A tryptophan on one of the target's strands is the most distinctive residue of this site, a broad aromatic side chain among smaller polar and aliphatic neighbours. The target is an HPr-rel-A system PqqD family peptide chaperone from Lamprocystis, possibly just one domain of it, and the binder is a 94-residue minibinder. Every structure and binding outcome here is computed, and none is measured.

Target sequence: MKGTTPGGDRYLSPADTRVVATWGAESSVYCRRTGDTHLLSILPAELLAMLPPEPTDLETITTRMARSCAQPVTPEWTARIRSMLDELVRLELVDRLPE

Starting binder: NEIIEELKNLSEYGIITFPNPKEAIEFLKELKKEFKEIIKTKEDFEKYFNVFKRALKILAVLEIVTQDNPEDRKAVRELTQEFLKIFIKFIEEQ

In silico complex, binder last:
């Protein structure tokens, strides 16, 4: 069974599952699915806020984040964005769609 | 380690998670105690201003999600008032 598809995994942020308070560049987020409250520093807060409602691939997310943060797209940057996305998925603030 | 320093040193990639409102409230009560013990001058307040902002952000969400629990709602309001008094005190010392 070939599970690999062009574009890889896609991510989306289901807005109806959370309560958000933002001050400056950081956010506090309550997740209705888990009952957890999260304090998000500037980068995960921006990542969560930037995700569009439609599923979006890692390459696109990484590039948009790099532009928003005035950072170059490097392997180190991509790995950090992927790590933050994986964490946000684990916290149920972001949904990952396989394929 | 002191929780005020843990919160101050949270990296720009960092996330702190509280598994329920009561645990977040207890964290903020301890943070308040540390704030009062450590922050004595305007210079101290400026050094820890990000911690203060982070505390208020957590409280803002807790204000919404504790509406159905009177004890938690009261604790959140009292904490918010106490943190805001600290803010006003040091802003007025310009």
């Amino acid at each position: 069974m070939k599970g690999t598809t062009p574009g890889g995994d896609r991510y989306l942020s289901p807005a109806d599952t959370r309560v958000v308070a933002t001050w400056g560049a950081e956010s506090s987020v309550y997740c209705r699915r888990t009952g957890d409250t999260h304090l998000l520093s500037i980068l995960p807060a921006e990542l969560l806020a930037m995700l569009p409602p439609e599923p979006t691939d890692l390459e696109t997310i990484t590039t948009r984040m790099a532009r928003s943060c005035a950072q170059p797209v490097t392997p180190e940057w991509t790995a950090r964005i992927r790590s933050m996305l994986d964490e946000l998925v684990r916290l149920e603030l972001v949904d990952r769609l396989p394929e | 380690n002191e929780i005020i320093e843990e919160l101050k040193n949270l990296s720009e990639y960092g996330i702190i998670t509280f598994p329920n409102p009561k645990e977040a409230i207890e964290f903020l009560k301890e943070l308040k105690k540390e704030f009062k013990e450590i922050i004595k001058t305007k210079e101290d307040f400026e050094k820890y201003f990000n911690v203060f902002k982070r505390a208020l952000k957590i409280l803002a969400v807790l204000e919404i999600v504790t509406q159905d629990n009177p004890e938690d709602r009261k604790a959140v309001r009292e904490l918010t008032q106490e943190f805001l008094k600290i803010f006003i005190k040091f802003i007025e010392e310009q």

The binder meets the target in three places. Its loop from L10 to G14 runs past the target's S41 and L43. Its first strand, I15 to F18, pairs with the target's strand through backbone hydrogen bonds to T37 and L39. Its third helix lies across the target's sheet, reaching that tryptophan, W23, along with E26, S28 and Y30. Each mutant is made from the current lead and compared with it, beginning with the starting binder.

With V65L, the predicted interface is likely worse than that of the current lead. The binder's V65 sits on the third helix against the target's Y30. Leucine keeps that contact, but the binder's V61 loses Y30 and its K53 loses W23. The longer side chain may nudge the helix out of its seat, so the valine stays.

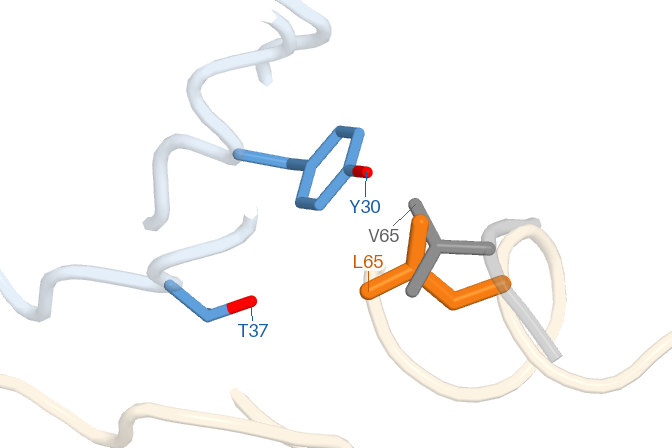
V65L beside the target's Y30 and T37, with the old side chain in gray, the new one in orange and target residues in blue. Only one of the repeated predictions is pictured each time, with dashes for its possible hydrogen bonds; the text counts only contacts that most of the models share.

Introduced into the binder, G14V gives a predicted affinity that is severely compromised. The binder's G14, just before the strand, makes a backbone hydrogen bond with the target's S41. Valine loses it and only grazes the target's L39, L40, E87 and L91. The loop's contacts shuffle: Y13 takes over bonding to S41 and E12 gains a salt bridge to the target's R80, while L10, S11 and E12 each give up an earlier interaction. Glycine fits tight spaces and allows backbone angles that a branched residue resists, which is probably what this spot requires.

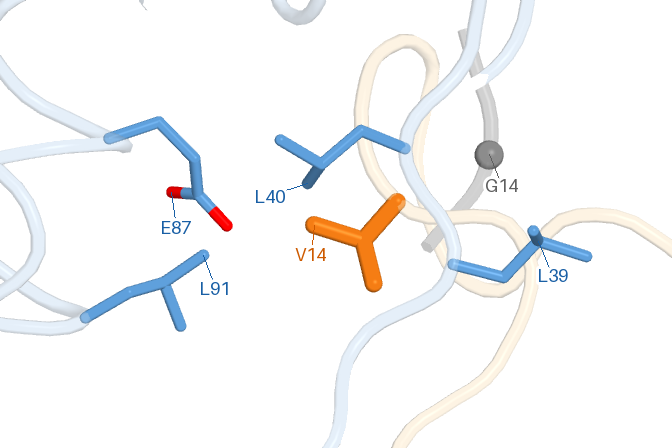
G14V near the target's L39, L40, E87 and L91, with the old binder laid onto the new pose.

The I15F mutant, modelled in complex with the target, is seemingly a weaker binder. I15 begins the binder's strand and nestles among the target's L40, P44 and L91. Phenylalanine retains these and also reaches the target's E87 and L88. Touching more residues is not the same as fitting better, and a rigid ring may be too bulky for a hollow that suits isoleucine.

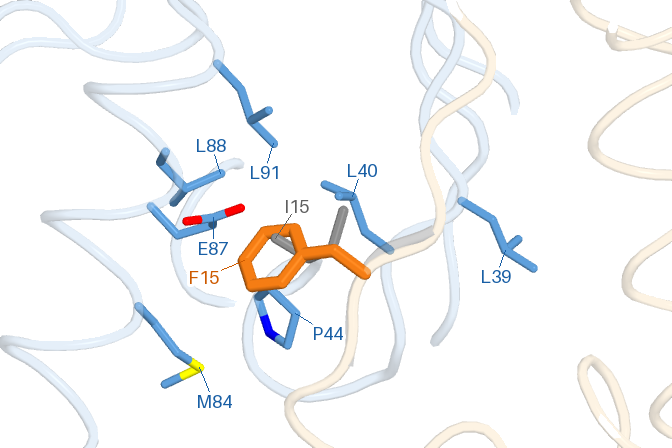
I15F among the target's L40, P44, E87, L88 and L91.

T17W in the binder is expected to lower affinity for the target sharply. T17, further along the strand, rests against the target's D36 and H38 and hydrogen bonds to the histidine. The mutant cannot be placed reliably on the target, so there are no new contacts to read. Threonine favors strands and offers a small hydroxyl group, and replacing it with an indole plausibly removes the bond and crowds the strand pairing.

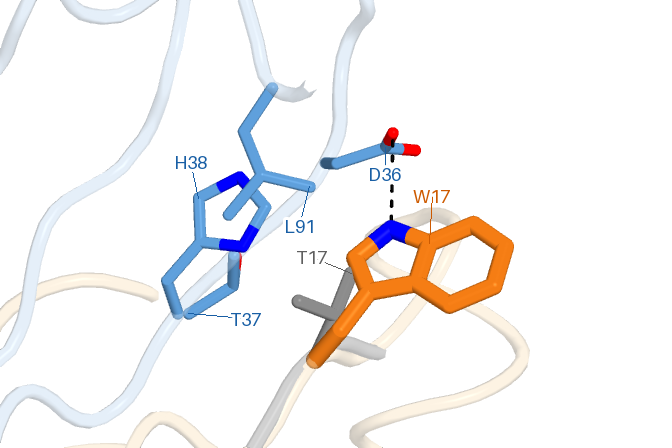
T17W with the target's D36, T37, H38 and L91.

Carrying V65Y, the binder is probably a weaker one than the current lead. Tyrosine keeps the contact with the target's Y30, adds its V19 and hydrogen bonds to its R32, but the binder's I64 loses its own hold on V19. Leucine and tyrosine both fall short here, which suggests that this part of the helix prefers a compact side chain, even when a larger one brings a hydrogen bond.

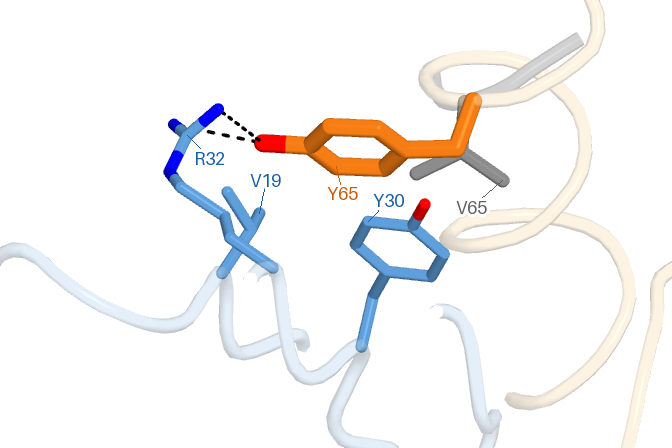
V65Y beside the target's V19, Y30 and R32.

The way I read the prediction, K57R is a non-event for binding. The binder's K57 stretches from the third helix over the target's W23, E26 and S27, with a hydrogen bond to the backbone of W23 and a backbone-mediated one to S28. Arginine keeps most of this, drops the S28 bond, and adds contact with the target's T22 and a salt bridge to E26. The binder's I16 also picks up the target's L39. Surface salt bridges compete with water and often yield little, which may be why the changes balance out. The edit is not kept.

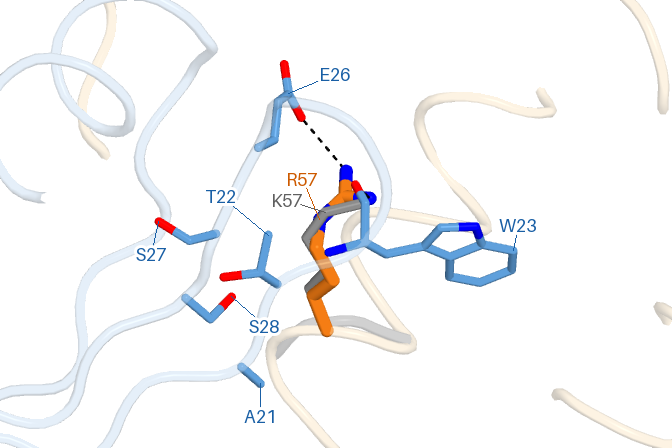
K57R with the target's T22, W23, E26, S27 and S28.

For R54G, the predicted interface is likely far worse than the current lead's. The binder's R54, about a turn earlier on the helix, forms a salt bridge with the target's E26 and leans on its L39. With glycine, no dependable arrangement of the complex emerges. The edit removes a charge and a nonpolar contact while putting a poor helix former into a helix, and this mutant cannot tell us which matters most.

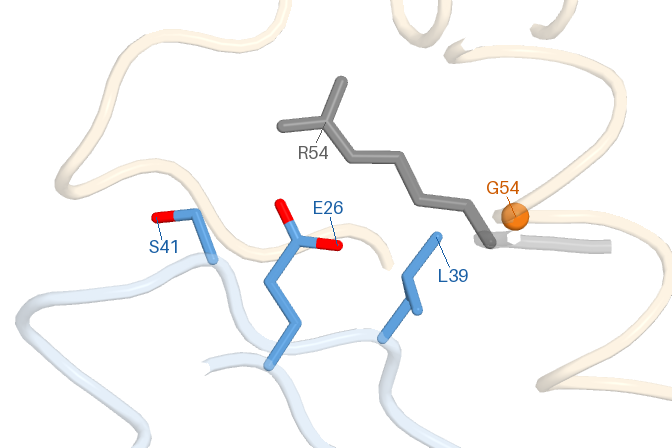
R54G near the target's E26, L39 and S41.

I58V gives a modelled affinity that is conserved. The binder's I58 presses against the target's L39, and valine, one carbon smaller, does the same. Elsewhere the binder's P21 comes into contact with the target's Y30. Either branched hydrophobic residue appears adequate, and the current lead keeps isoleucine.

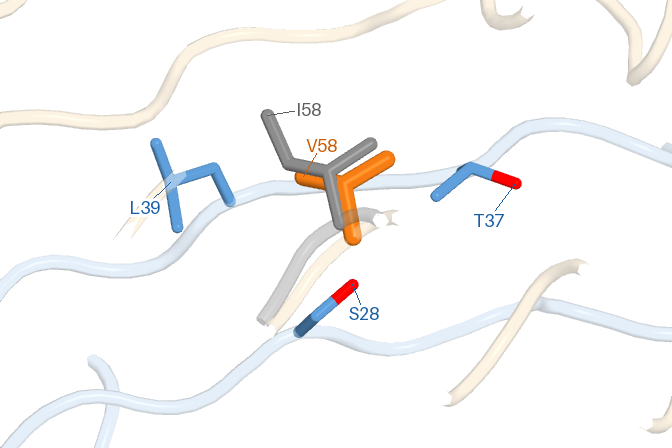
I58V beside the target's S28, T37 and L39.

Modelled with the target, the P19K mutant is seemingly a stronger binder. The binder's P19 lies in the loop just after the strand and only brushes the target's G35 and D36. Lysine does no more, so the contacts do not explain the gain. A positive charge near D36 might help, as might a backbone freed from proline's ring, but both are conjecture. This mutant becomes the current lead, and K19 is carried forward.

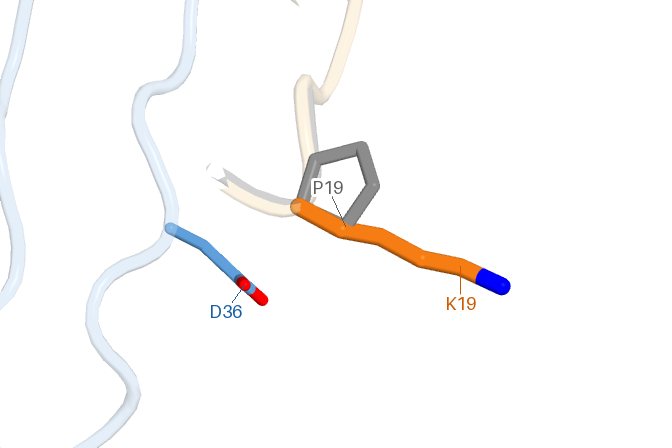
P19K near the target's D36.

V61L is expected to lower affinity by a wide margin. The binder's V61 points from the helix onto the target's sheet at A21, S28 and Y30. Leucine leaves A21 and spreads to the target's V19, V29 and T37. Meanwhile the binder's K53 loses W23, K57 loses S27 and I64 loses V19. With losses on both sides of the edit, the likely reading is that leucine props the helix away from a sheet that valine lets it hug.

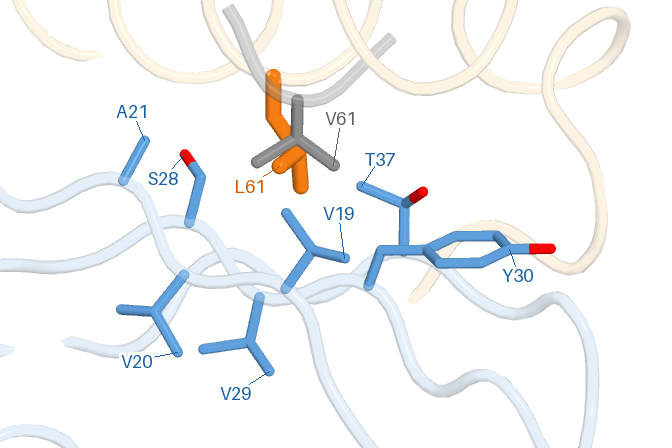
V61L over the target's V19, A21, S28, V29, Y30 and T37.

With I16N, the binder is probably much weaker than the current lead. The binder's I16 meets the target's L39 twice over, through a backbone hydrogen bond and through its side chain. Asparagine keeps only the backbone bond, while the binder's Y13 and G14 gain backbone hydrogen bonds to the target's S41. A polar amide is probably a poor neighbour for L39, and asparagine is also less at home in a strand.

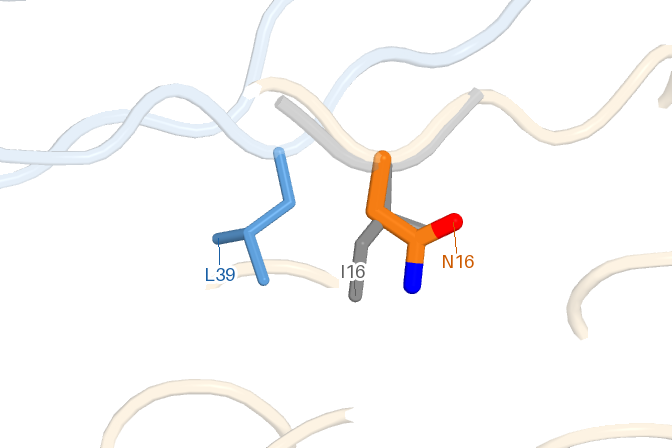
I16N next to the target's L39.

As I see it, A55G is a predicted loss for binding. Position 55 of the binder's third helix has no lasting contact with the target as either alanine or glycine, so the cause is presumably indirect. Alanine stabilizes helices and glycine loosens them, and this helix presents R54, K57 and I58 to the target.

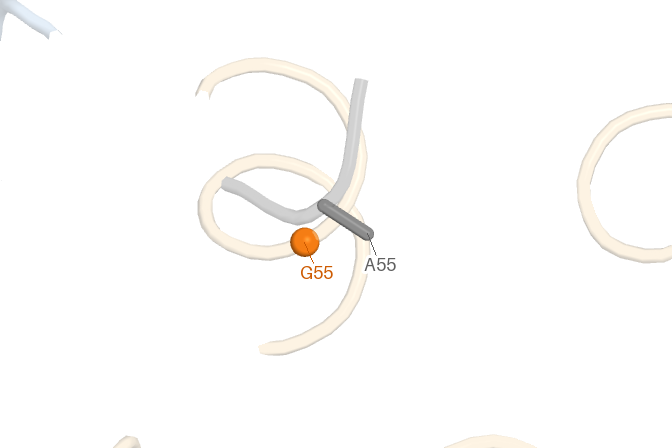
A55G, with no target residue close enough to be drawn.

The interface predicted for L62E is likely much worse than that of the current lead. The binder's L62, also on the third helix, makes only glancing contact with the target's T37, yet the glutamate mutant finds no trustworthy binding pose. So slight a contact hardly accounts for this. The leucine may support the binder's own fold or occupy a sheltered spot where a charge is costly.

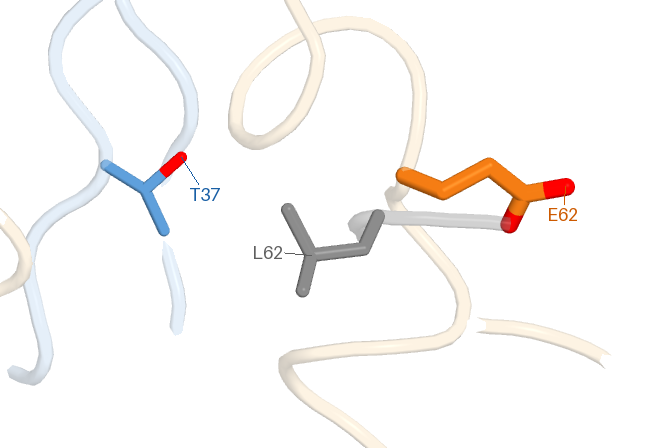
L62E near the target's T37, with the mutant laid onto the earlier design's pose.

Placed in the binder, I16L leaves predicted affinity about where it was. Leucine keeps the backbone bond to the target's L39 but loses the side-chain contact, and the binder's Y13 and G14 gain bonds to the target's S41. These are the same changes seen with asparagine, so the lost contact cannot by itself explain that mutant's steep fall. Hydrophobic character at this position seems to matter more than exact shape. The current lead retains isoleucine.

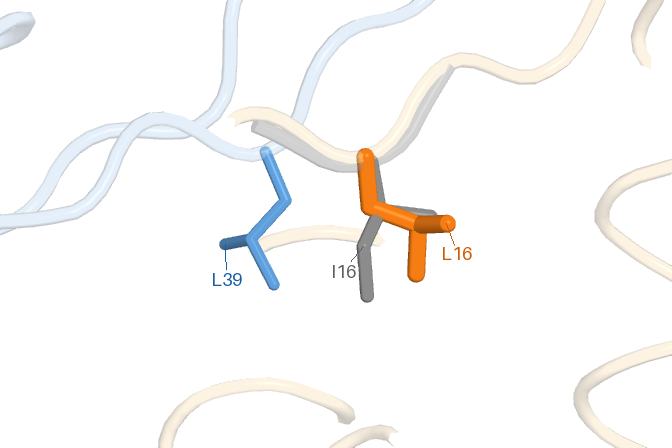
I16L next to the target's L39.

The E12Q mutant, modelled on the target, is seemingly no different as a binder. In the current lead, the binder's loop residue E12 hydrogen bonds through its backbone to the target's S41, I42 and L43, and also rests on L43. Glutamine keeps all but the I42 bond. An interaction made largely through the backbone should care little about charge, and the edit is set aside.

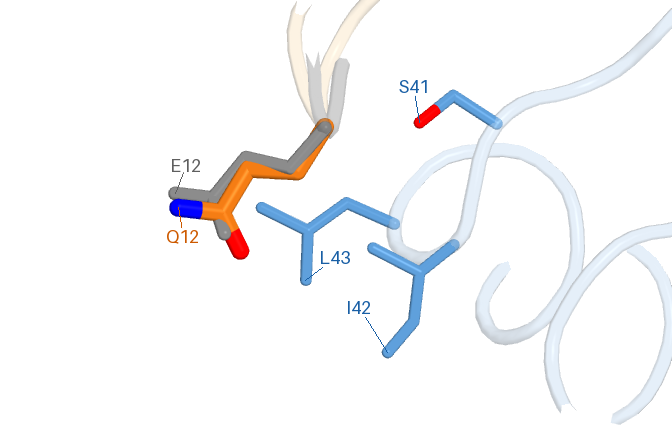
E12Q alongside the target's S41, I42 and L43.

K57I in the binder is expected to raise affinity for the target greatly. Isoleucine gives up lysine's hydrogen bonds to the target's W23 and S28, but it lies snugly against W23, E26, S27 and S28 and reaches L39. Other contacts appear too: the binder's F49 with W23, its V61 with the target's V20, and its L10 with S41. Since arginine offered no advantage even with a salt bridge, the position seems to reward nonpolar surface more than charge. Isoleucine probably fills the space between W23 and L39 without the cost of stripping water from a charged group. The edit is kept.

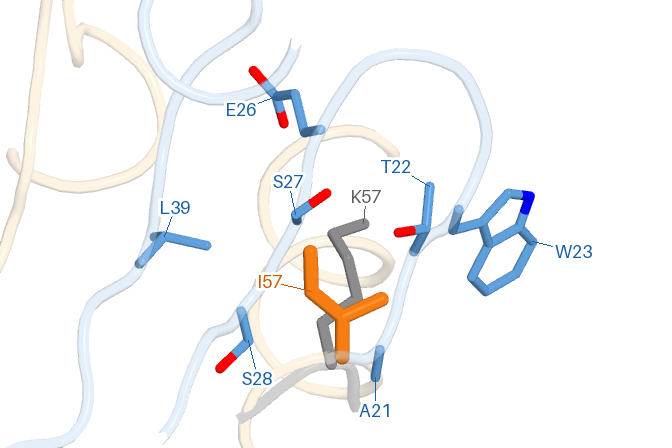
K57I among the target's W23, E26, S27, S28 and L39.

The best design overall is therefore P19K/K57I. It is predicted to bind far better than the starting binder, and its interface is modelled with confidence.

Final binder: NEIIEELKNLSEYGIITFKNPKEAIEFLKELKKEFKEIIKTKEDFEKYFNVFKRALIILAVLEIVTQDNPEDRKAVRELTQEFLKIFIKFIEEQ

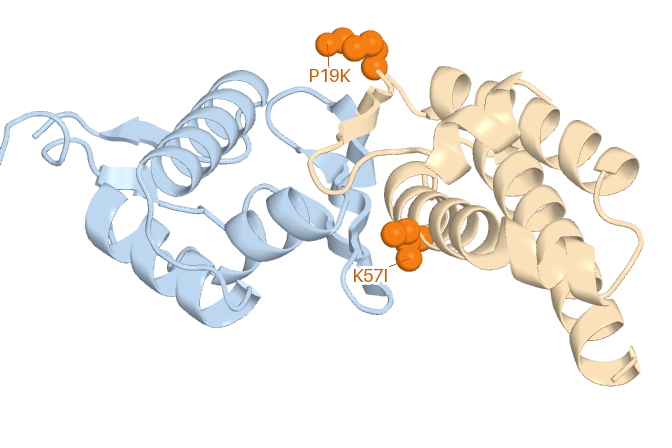
The whole final complex, with the target in pale blue, the binder in pale orange and the side chains changed by P19K/K57I as orange spheres.

For this target, the predictions favor a binder that pairs a strand with the target's T37 to L39, continues the backbone bonding to S41 and L43 through a loop, and lays a helix closely over the sheet. Along the binder's loop and strand, they favor glycine at 14, isoleucine over an aromatic ring at 15, isoleucine or leucine at 16, and threonine at 17 facing the target's H38. Lysine is preferred to proline at 19, and position 12 accepts glutamate or glutamine.

On the binder's helix, they favor isoleucine at 57 between the target's W23 and L39, with F49, K53 and L56 also gathered around the tryptophan. Arginine suits 54 opposite the target's E26, isoleucine or valine suits 58, and compact valines suit 61 and 65 against the target's Y30. The predictions argue against extra bulk at 14, 15, 17, 61 and 65, against asparagine at 16 or glutamate at 62, and against glycine at 54 or 55. Close fit appears to count for more here than a longer list of contacts.